Designing a minibinder against a META domain-containing protein

The target is a META domain-containing protein from Pseudodesulfovibrio sp., possibly just one domain of it.

Target sequence: MPRFRSLYWLPAFLMILALAAGCGSKAPVEVNPEAVKKELAGKKWFCKEMFRRDVRGDAPLTLEFKEDGTVSGSGGCNAFTGTYALEGDGLRFAPLAATKKSCGPAADEQEFTYLSFLARVTKAKVEGDELDLFIEGQLGSMHFTASEGGGFSLW

Starting binder, 64 residues: GEEYRGFYDDPEDLEEFYNMMKEMLQEIKEAVAANPSPATIAFYEYFKDRFPEFEERYLAVKAA

Predicted complex (target, then binder):
């Protein structure tokens, strides 16, 4: 078959795709990765809940993003570092390097759970001082706030 | 600051989490074998070193 016969389909196909893309695909830019990165960065996030289970214990679970694509925090026992990637509202953590202390069974299991969920995160939603991280196919979220609860207890 | 229960309070949730961890550990193991890097090795070692203790506790809860 000559390639020119295939080209008759290409023009019609391209015209249809261009019209569809032009007419309805120009939604507002609510998923600008640089804007999301800026809202995430410069704050220390404190995990309050993991998929409807309260975070407990004496040491907070934390997460800090930097605009350079690095991430760090604490699992309550160990500190960790790594990198993250944003694409739209999609969020992925590269493998996180953690220190190797043990802080007792309860703390170690909560940390294990926390780092395990971070490794599976697929999506983020940030609104002001609230951050939710989601795993594909799992109901609920990892819920963070931008403060542990200040000394004033005003908010 | 009382006793942490986490996913051990509901046997179905605990089992789902256990299966997720087994799958994740296997995936990481395969990723390290295919393309080793300091980051993938450190991540694998963190979970590999802790998984036996987690598995032991899971099996103890299931047996109770």
């Amino acid at each position: 078959m000559p390639r020119f016969r295939s080209l008759y389909w290409l023009p019609a196909f391209l015209m249809i795709l261009a019209l569809a893309a032009g007419c309805g695909s120009k939604a507002p830019v609510e998923v600008n990765p640089e804007a999301v990165k800026k809202e995430l960065a410069g704050k220390k996030w404190f995990c309050k809940e993991m998929f409807r289970r309260d975070v407990r214990g004496d040491a907070p679970l934390t997460l800090e993003f930097k605009e350079d694509g690095t991430v760090s925090g604490s699992g309550g026992c160990n500190a960790f570092t790594g990198t993250y990637a944003l694409e739209g509202d999609g969020l992925r953590f590269a493998p996180l390097a953690a220190t190797k202390k043990s802080c007792g069974p309860a703390a170690d299991e909560q940390e294990f759970t926390y780092l395990s969920f971070l490794a599976r995160v697929t999506k983020a939603k940030v609104e002001g001082d609230e951050l939710d991280l989601f795993i594909e196919g799992q109901l609920g979220s990892m819920h963070f706030t931008a403060s542990e609860g200040g000394g004033f207890s005003l908010w | 600051g009382e006793e942490y229960r986490g996913f051990y309070d509901d046997p179905e949730d605990l089992e789902e989490f256990y299966n997720m961890m087994k799958e994740m550990l296997q995936e990481i193991k395969e990723a390290v074998a295919a393309n080793p890097s300091p980051a993938t090795i450190a991540f694998y070692e963190y979970f590999k070193d802790r998984f036996p203790e987690f598995e032991e506790r899971y099996l103890a809860v299931k047996a109770a």

The site centers on the target's helical stretch from P105 to R120, flanked by loops around R53 and P95 to K101. The binder faces it with an N-terminal loop and two helices. All structures and binding changes here come from computation, with no measurement to confirm them. Each step alters the baseline, the best design so far.

1. Q: Binder M20, in helix 1, lies against target F117 and R120, while E23 has no steady partner. If we introduce M20->F and E23->M, should we expect improvement? A: No, expect no meaningful change. F20 adds target S116, but binder M21 loses it, and M23 only grazes target R120. The baseline stays.

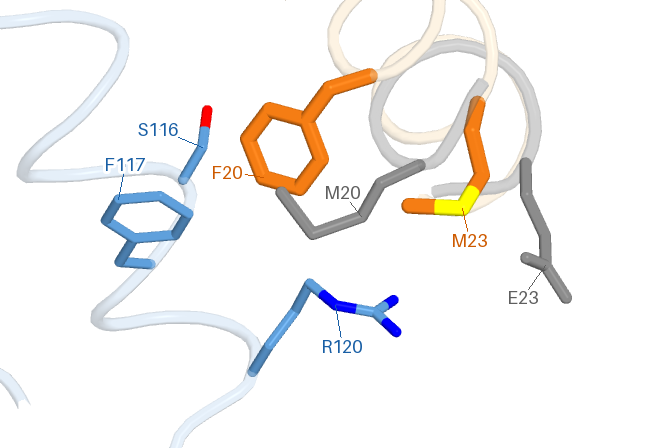
M20->F and E23->M near target S116, F117 and R120, with old side chains gray, new ones orange and target residues blue. Each close-up shows one of several predicted models, with close polar atoms joined by dashes; the text counts only contacts that most of the models share.

2. Q: Binder F43, in helix 2, rests on target P95, L96 and A119. What happens to binding with F43->I? A: It likely goes down, so the substitution is dropped. The variant cannot be placed with confidence, leaving its contacts and the cause uncertain.

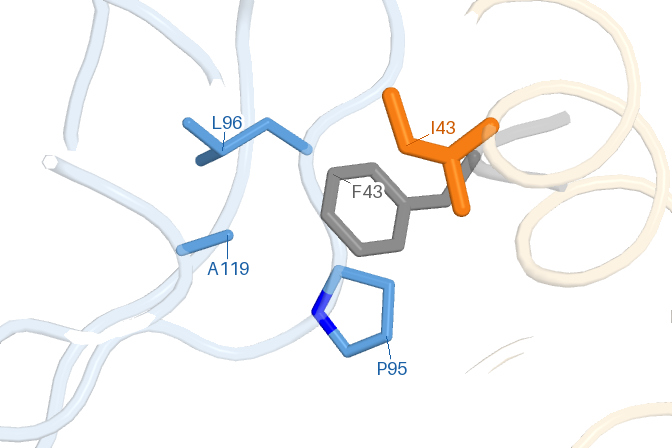
F43->I beside target P95, L96 and A119.

3. Q: With binder F43 still on target P95, L96 and A119, is binding preserved, improved or reduced following F43->R? A: Predicted to improve, making this the baseline. R43 keeps only target P95, but elsewhere binder Y8 gains a hydrogen bond to the target's M50 backbone, and binder D13 a salt bridge to target R52. The local contacts do not explain the gain; a flexible, charged side chain may suit this spot better than a purely hydrophobic one.

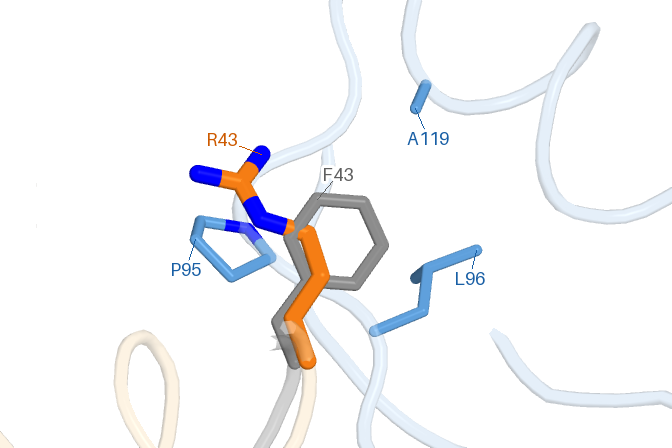
F43->R beside target P95, L96 and A119.

4. Q: Binder A42, in helix 2, just brushes target A97. What is the net effect of A42->N? A: A predicted gain, and N42 joins the baseline. It packs against target A97 and hydrogen-bonds to the A98 backbone. Its amide probably helps by pairing with a loop backbone, which alanine's methyl cannot do.

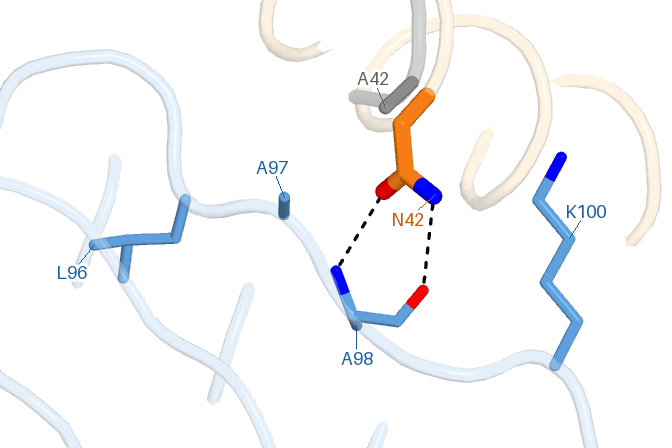
A42->N beside target L96, A97, A98 and K100.

5. Q: Binder R50, in helix 2, lies on target F112 and hydrogen-bonds to the K101 backbone. Should we expect R50->A to improve the binder? A: No, expect a large decline; R50 stays. A50 still touches target F112, but the hydrogen bond is gone, and binder E53 sits near the like-charged target D108. Arginine probably supplies both reach and a counterweight to nearby negative charge.

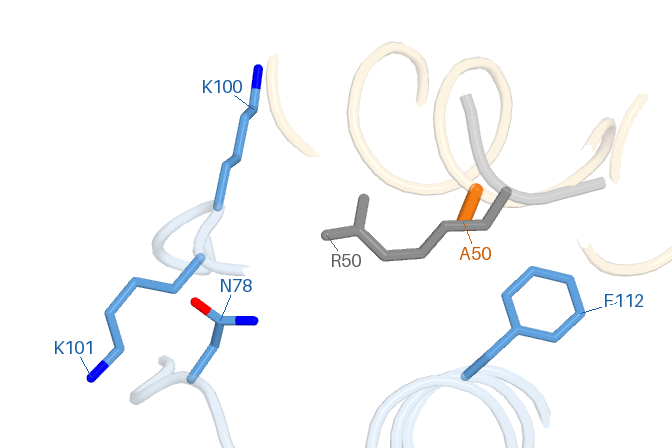
R50->A among target N78, K100, K101 and F112.

6. Q: Binder loop residue Y8 touches target R53 and F117 and hydrogen-bonds to the M50 backbone; binder T40, in helix 2, touches target P95. What happens with Y8->F and T40->A? A: Binding likely goes up, and both are carried forward. F8 settles on target F51 and T113, while A40 retains P95. Shedding its hydroxyl may let the ring find a more hydrophobic seat, but neither substitution can be credited alone.

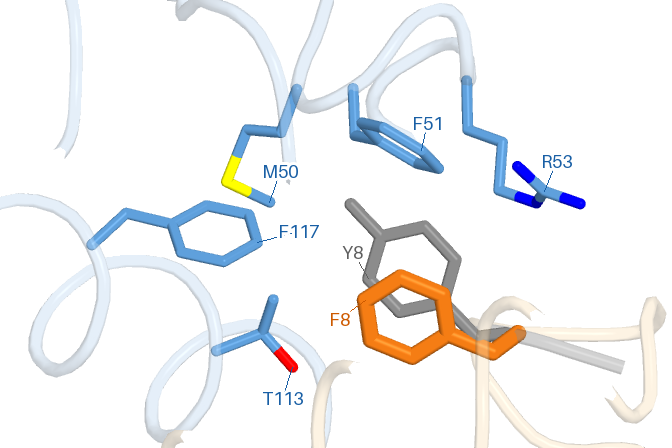
Y8->F among target M50, F51, R53, T113 and F117.

7. Q: Binder loop residue R5 has no steady target contact. Is binding preserved, improved or reduced following R5->E? A: Preserved, by prediction, so the baseline stands. E5 finds no partner either, which probably explains why reversing the charge matters so little.

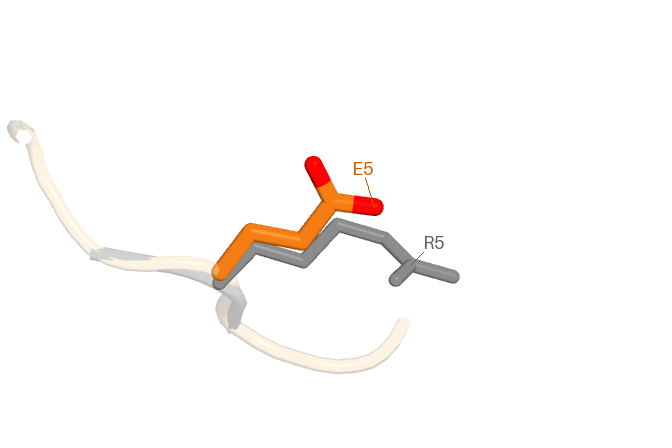
R5->E, with no target residue close enough to draw.

8. Q: Binder R43 touches target P95. What is the net effect of R43->F on the present baseline? A: A predicted loss, so arginine remains. The ring recovers target L96 and A119, while binder M20 loses target S116 and L139. Filling this patch may shift the binder at a cost elsewhere.

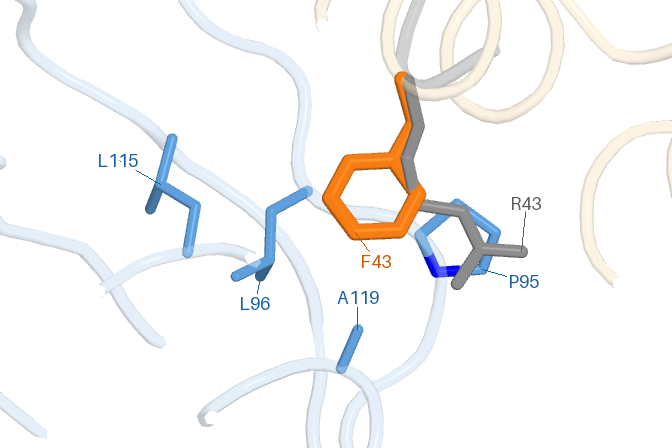
R43->F near target P95, L96, L115 and A119.

9. Q: Binder M20 now lies across target S116, F117, R120 and L139. Should we expect improvement from M20->Q? A: No, expect little change, and M20 stays. Q20 only skims target R120 and Q138, while contacts elsewhere are both gained and lost. Methionine's broad packing appears less important than it looks.

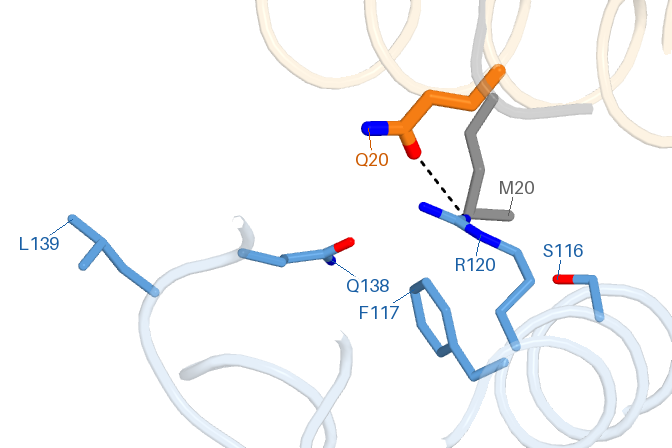
M20->Q near target S116, F117, R120, Q138 and L139.

10. Q: Binder E23, in helix 1, now forms a salt bridge with target R120. What happens to binding with E23->D? A: It likely stays put, as does the baseline. The shorter acid hardly reaches target R120, suggesting that the bridge contributes little.

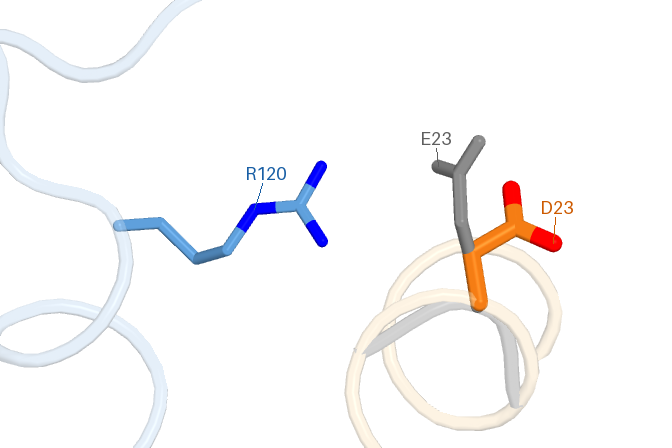
E23->D beside target R120.

11. Q: Binder E27, in helix 1, lightly touches target R120. Is binding preserved, improved or reduced following E27->M? A: Predicted to be reduced, so E27 stays. M27 has no steady partner, and binder Y4, F8 and D13 lose target P105, T113 and F51, respectively. Removing an acid near an arginine may hurt, though such a faint contact hardly explains the result.

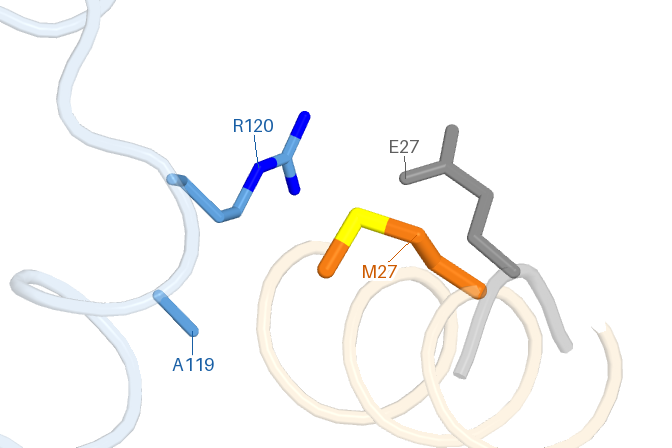
E27->M near target A119 and R120.

12. Q: Binder F47, in helix 2, sits against target F112, L115 and S116. What is the net effect of F47->A? A: A predicted loss, and it is set aside. A47 scarcely meets target F112, and the binder's loop contacts rearrange. A methyl group probably leaves empty the hydrophobic space that the ring fills.

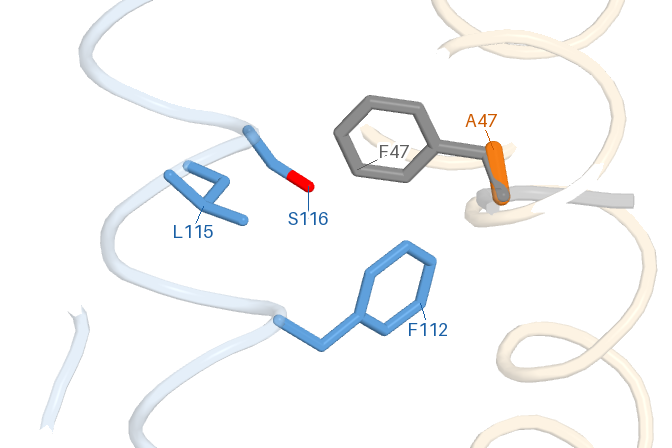
F47->A facing target F112, L115 and S116.

13. Q: Binder R5 lacks a steady partner, and binder A39, in helix 2, touches target P95. If we introduce R5->E and A39->E, should we expect improvement? A: No, expect about the same binding; neither is kept. E5 remains unpaired, and E39 trades target P95 for A97. Since R5->E alone also changes little, position 39 seems tolerant too.

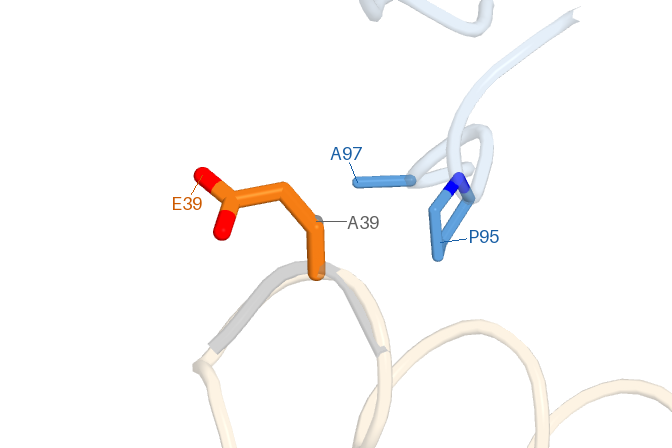
A39->E near target P95 and A97.

14. Q: Binder M24, in helix 1, lies on target S116 and R120, and binder R43 on target P95. What happens with M24->Q and R43->F? A: Binding likely goes down, and both are dropped. Q24 keeps its partners and hydrogen-bonds to the side chain and backbone of target S116; F43 regains target L96 and A119. R43->F alone gives a predicted decline, so glutamine may be harmless, but its bonds do not rescue the pair.

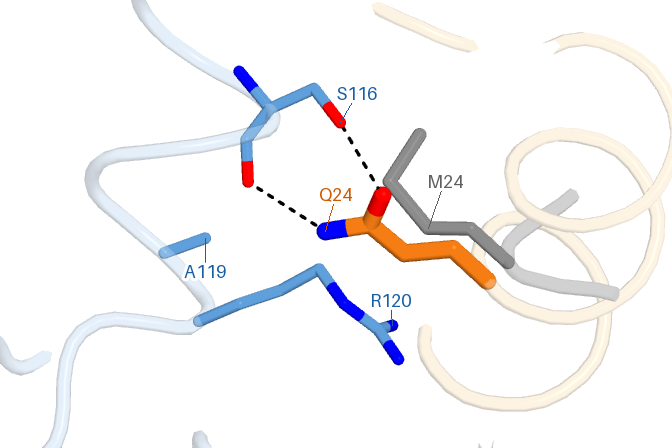
M24->Q near target S116, A119 and R120.

15. Q: Binder F8 rests on target F51 and T113. Is binding preserved, improved or reduced following F8->R? A: Reduced, by prediction, so F8 stays. R8 forms a salt bridge with target E109 instead. Binder Y4 loses target P105, binder F7 its backbone hydrogen bond to target E109, and binder D9 its bridge to target R53. The ring probably helps position the whole loop.

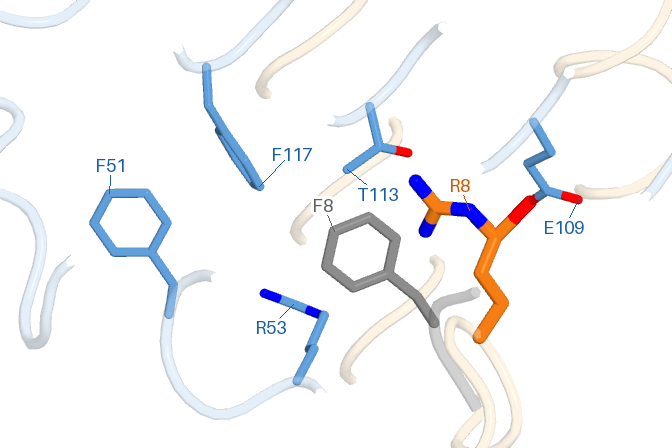
F8->R among target F51, R53, E109, T113 and F117.

16. Q: Binder D13, in helix 1, touches target F51. Binder Y46, in helix 2, packs against target A98, E111, F112 and L115 and hydrogen-bonds to E111. What is the net effect of D13->N with Y46->G? A: A large predicted loss, and both are discarded. No reliable pose emerges. Glycine removes a well-connected ring and can destabilize a helix, making it the likelier cause, but the substitutions are not tested separately.

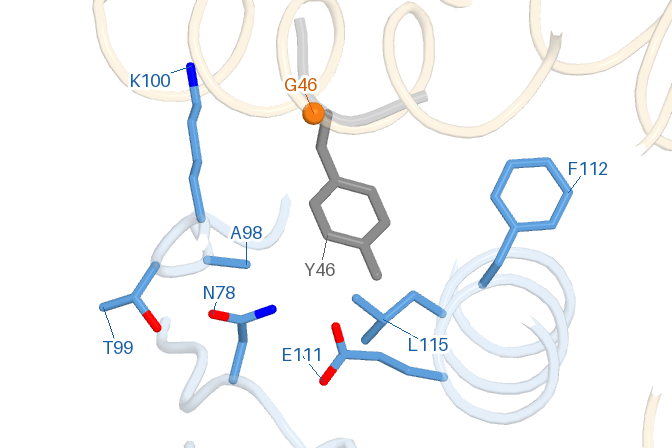
Y46->G, laid onto the earlier design's pose, near target A98, E111, F112 and L115.

17. Q: Binder F8 touches target F51 and T113, and binder M20 spans target S116, F117, R120 and L139. Should we expect F8->M with M20->I to improve the binder? A: No, expect a steep decline; the baseline holds. M8 moves to target E109, and I20 retains only target L139. The loop loses the same contacts as with F8->R, implicating the missing ring, though the branched isoleucine may contribute.

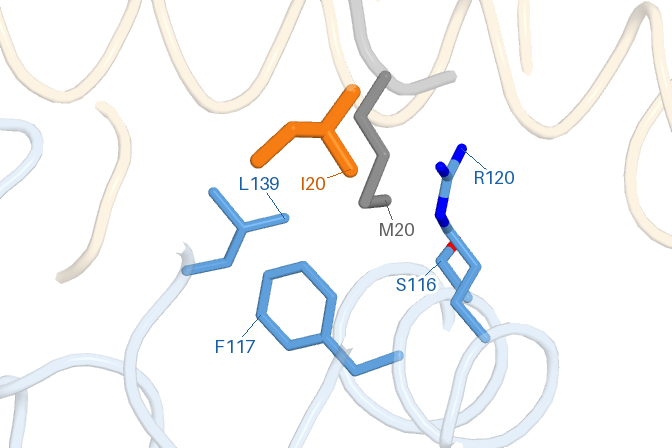
M20->I near target S116, F117, R120 and L139.

18. Q: Binder loop residue D9 forms a salt bridge with target R53. What happens to binding with D9->E? A: It likely stays level, so D9 remains. E9 bridges to both target R53 and R56. The extra pairing may be worth little because water competes for surface charges.

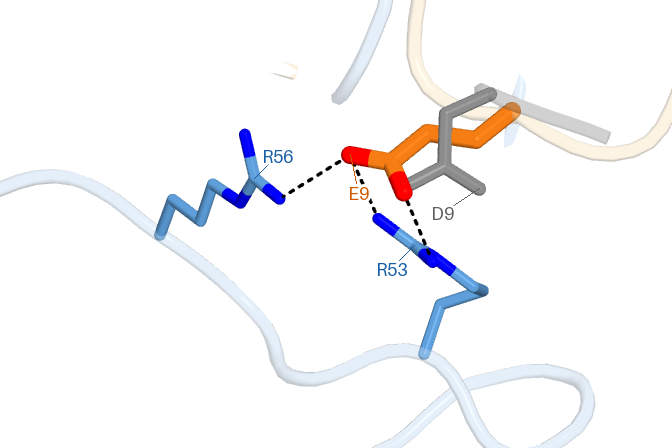
D9->E beside target R53 and R56.

19. Q: Binder F47 contacts target F112, L115 and S116. Is binding preserved, improved or reduced following F47->I? A: Predicted to be reduced, so F47 stays. I47 holds only target F112, although binder R43 picks up target L115. Together with the alanine result, this suggests the site needs the ring's size and shape as well as its hydrophobicity.

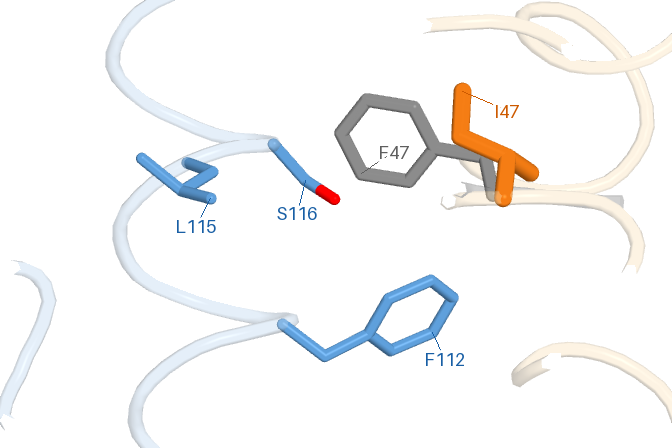
F47->I facing target F112, L115 and S116.

The best design is the one from step 6, carrying Y8->F, T40->A, A42->N and F43->R. It is predicted to bind far better than the start, with a confidently modelled interface.

Final sequence: GEEYRGFFDDPEDLEEFYNMMKEMLQEIKEAVAANPSPAAINRYEYFKDRFPEFEERYLAVKAA

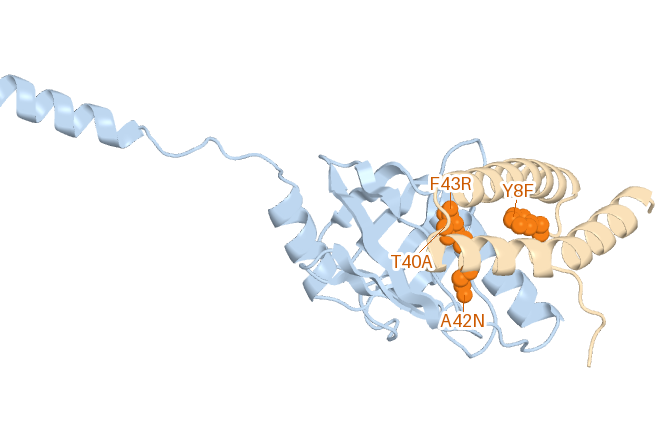
The final complex, with the target pale blue, the binder pale orange and side chains that differ from the start as orange spheres.

What does this target want? The predictions favor a binder that covers target F112 and L115 with a large aromatic at binder position 47 and probably tyrosine at 46, beside an arginine at 50 that reaches the target's K101 backbone. Along the target's P95 to A98 loop, they favor asparagine at binder position 42 and arginine over phenylalanine or isoleucine at 43. In the binder's loop, they favor phenylalanine at 8 against target F51 and T113, here accompanied by alanine at 40.

Binder positions 5, 9, 23 and 39 tolerate the substitutions tried, and 20 appears to accept glutamine or phenylalanine. The predictions argue against shrinking binder residues 46, 47 or 50, removing the ring at 8, or replacing E27 with methionine. Added contacts alone do not reliably improve predicted binding, so check what each substitution displaces elsewhere.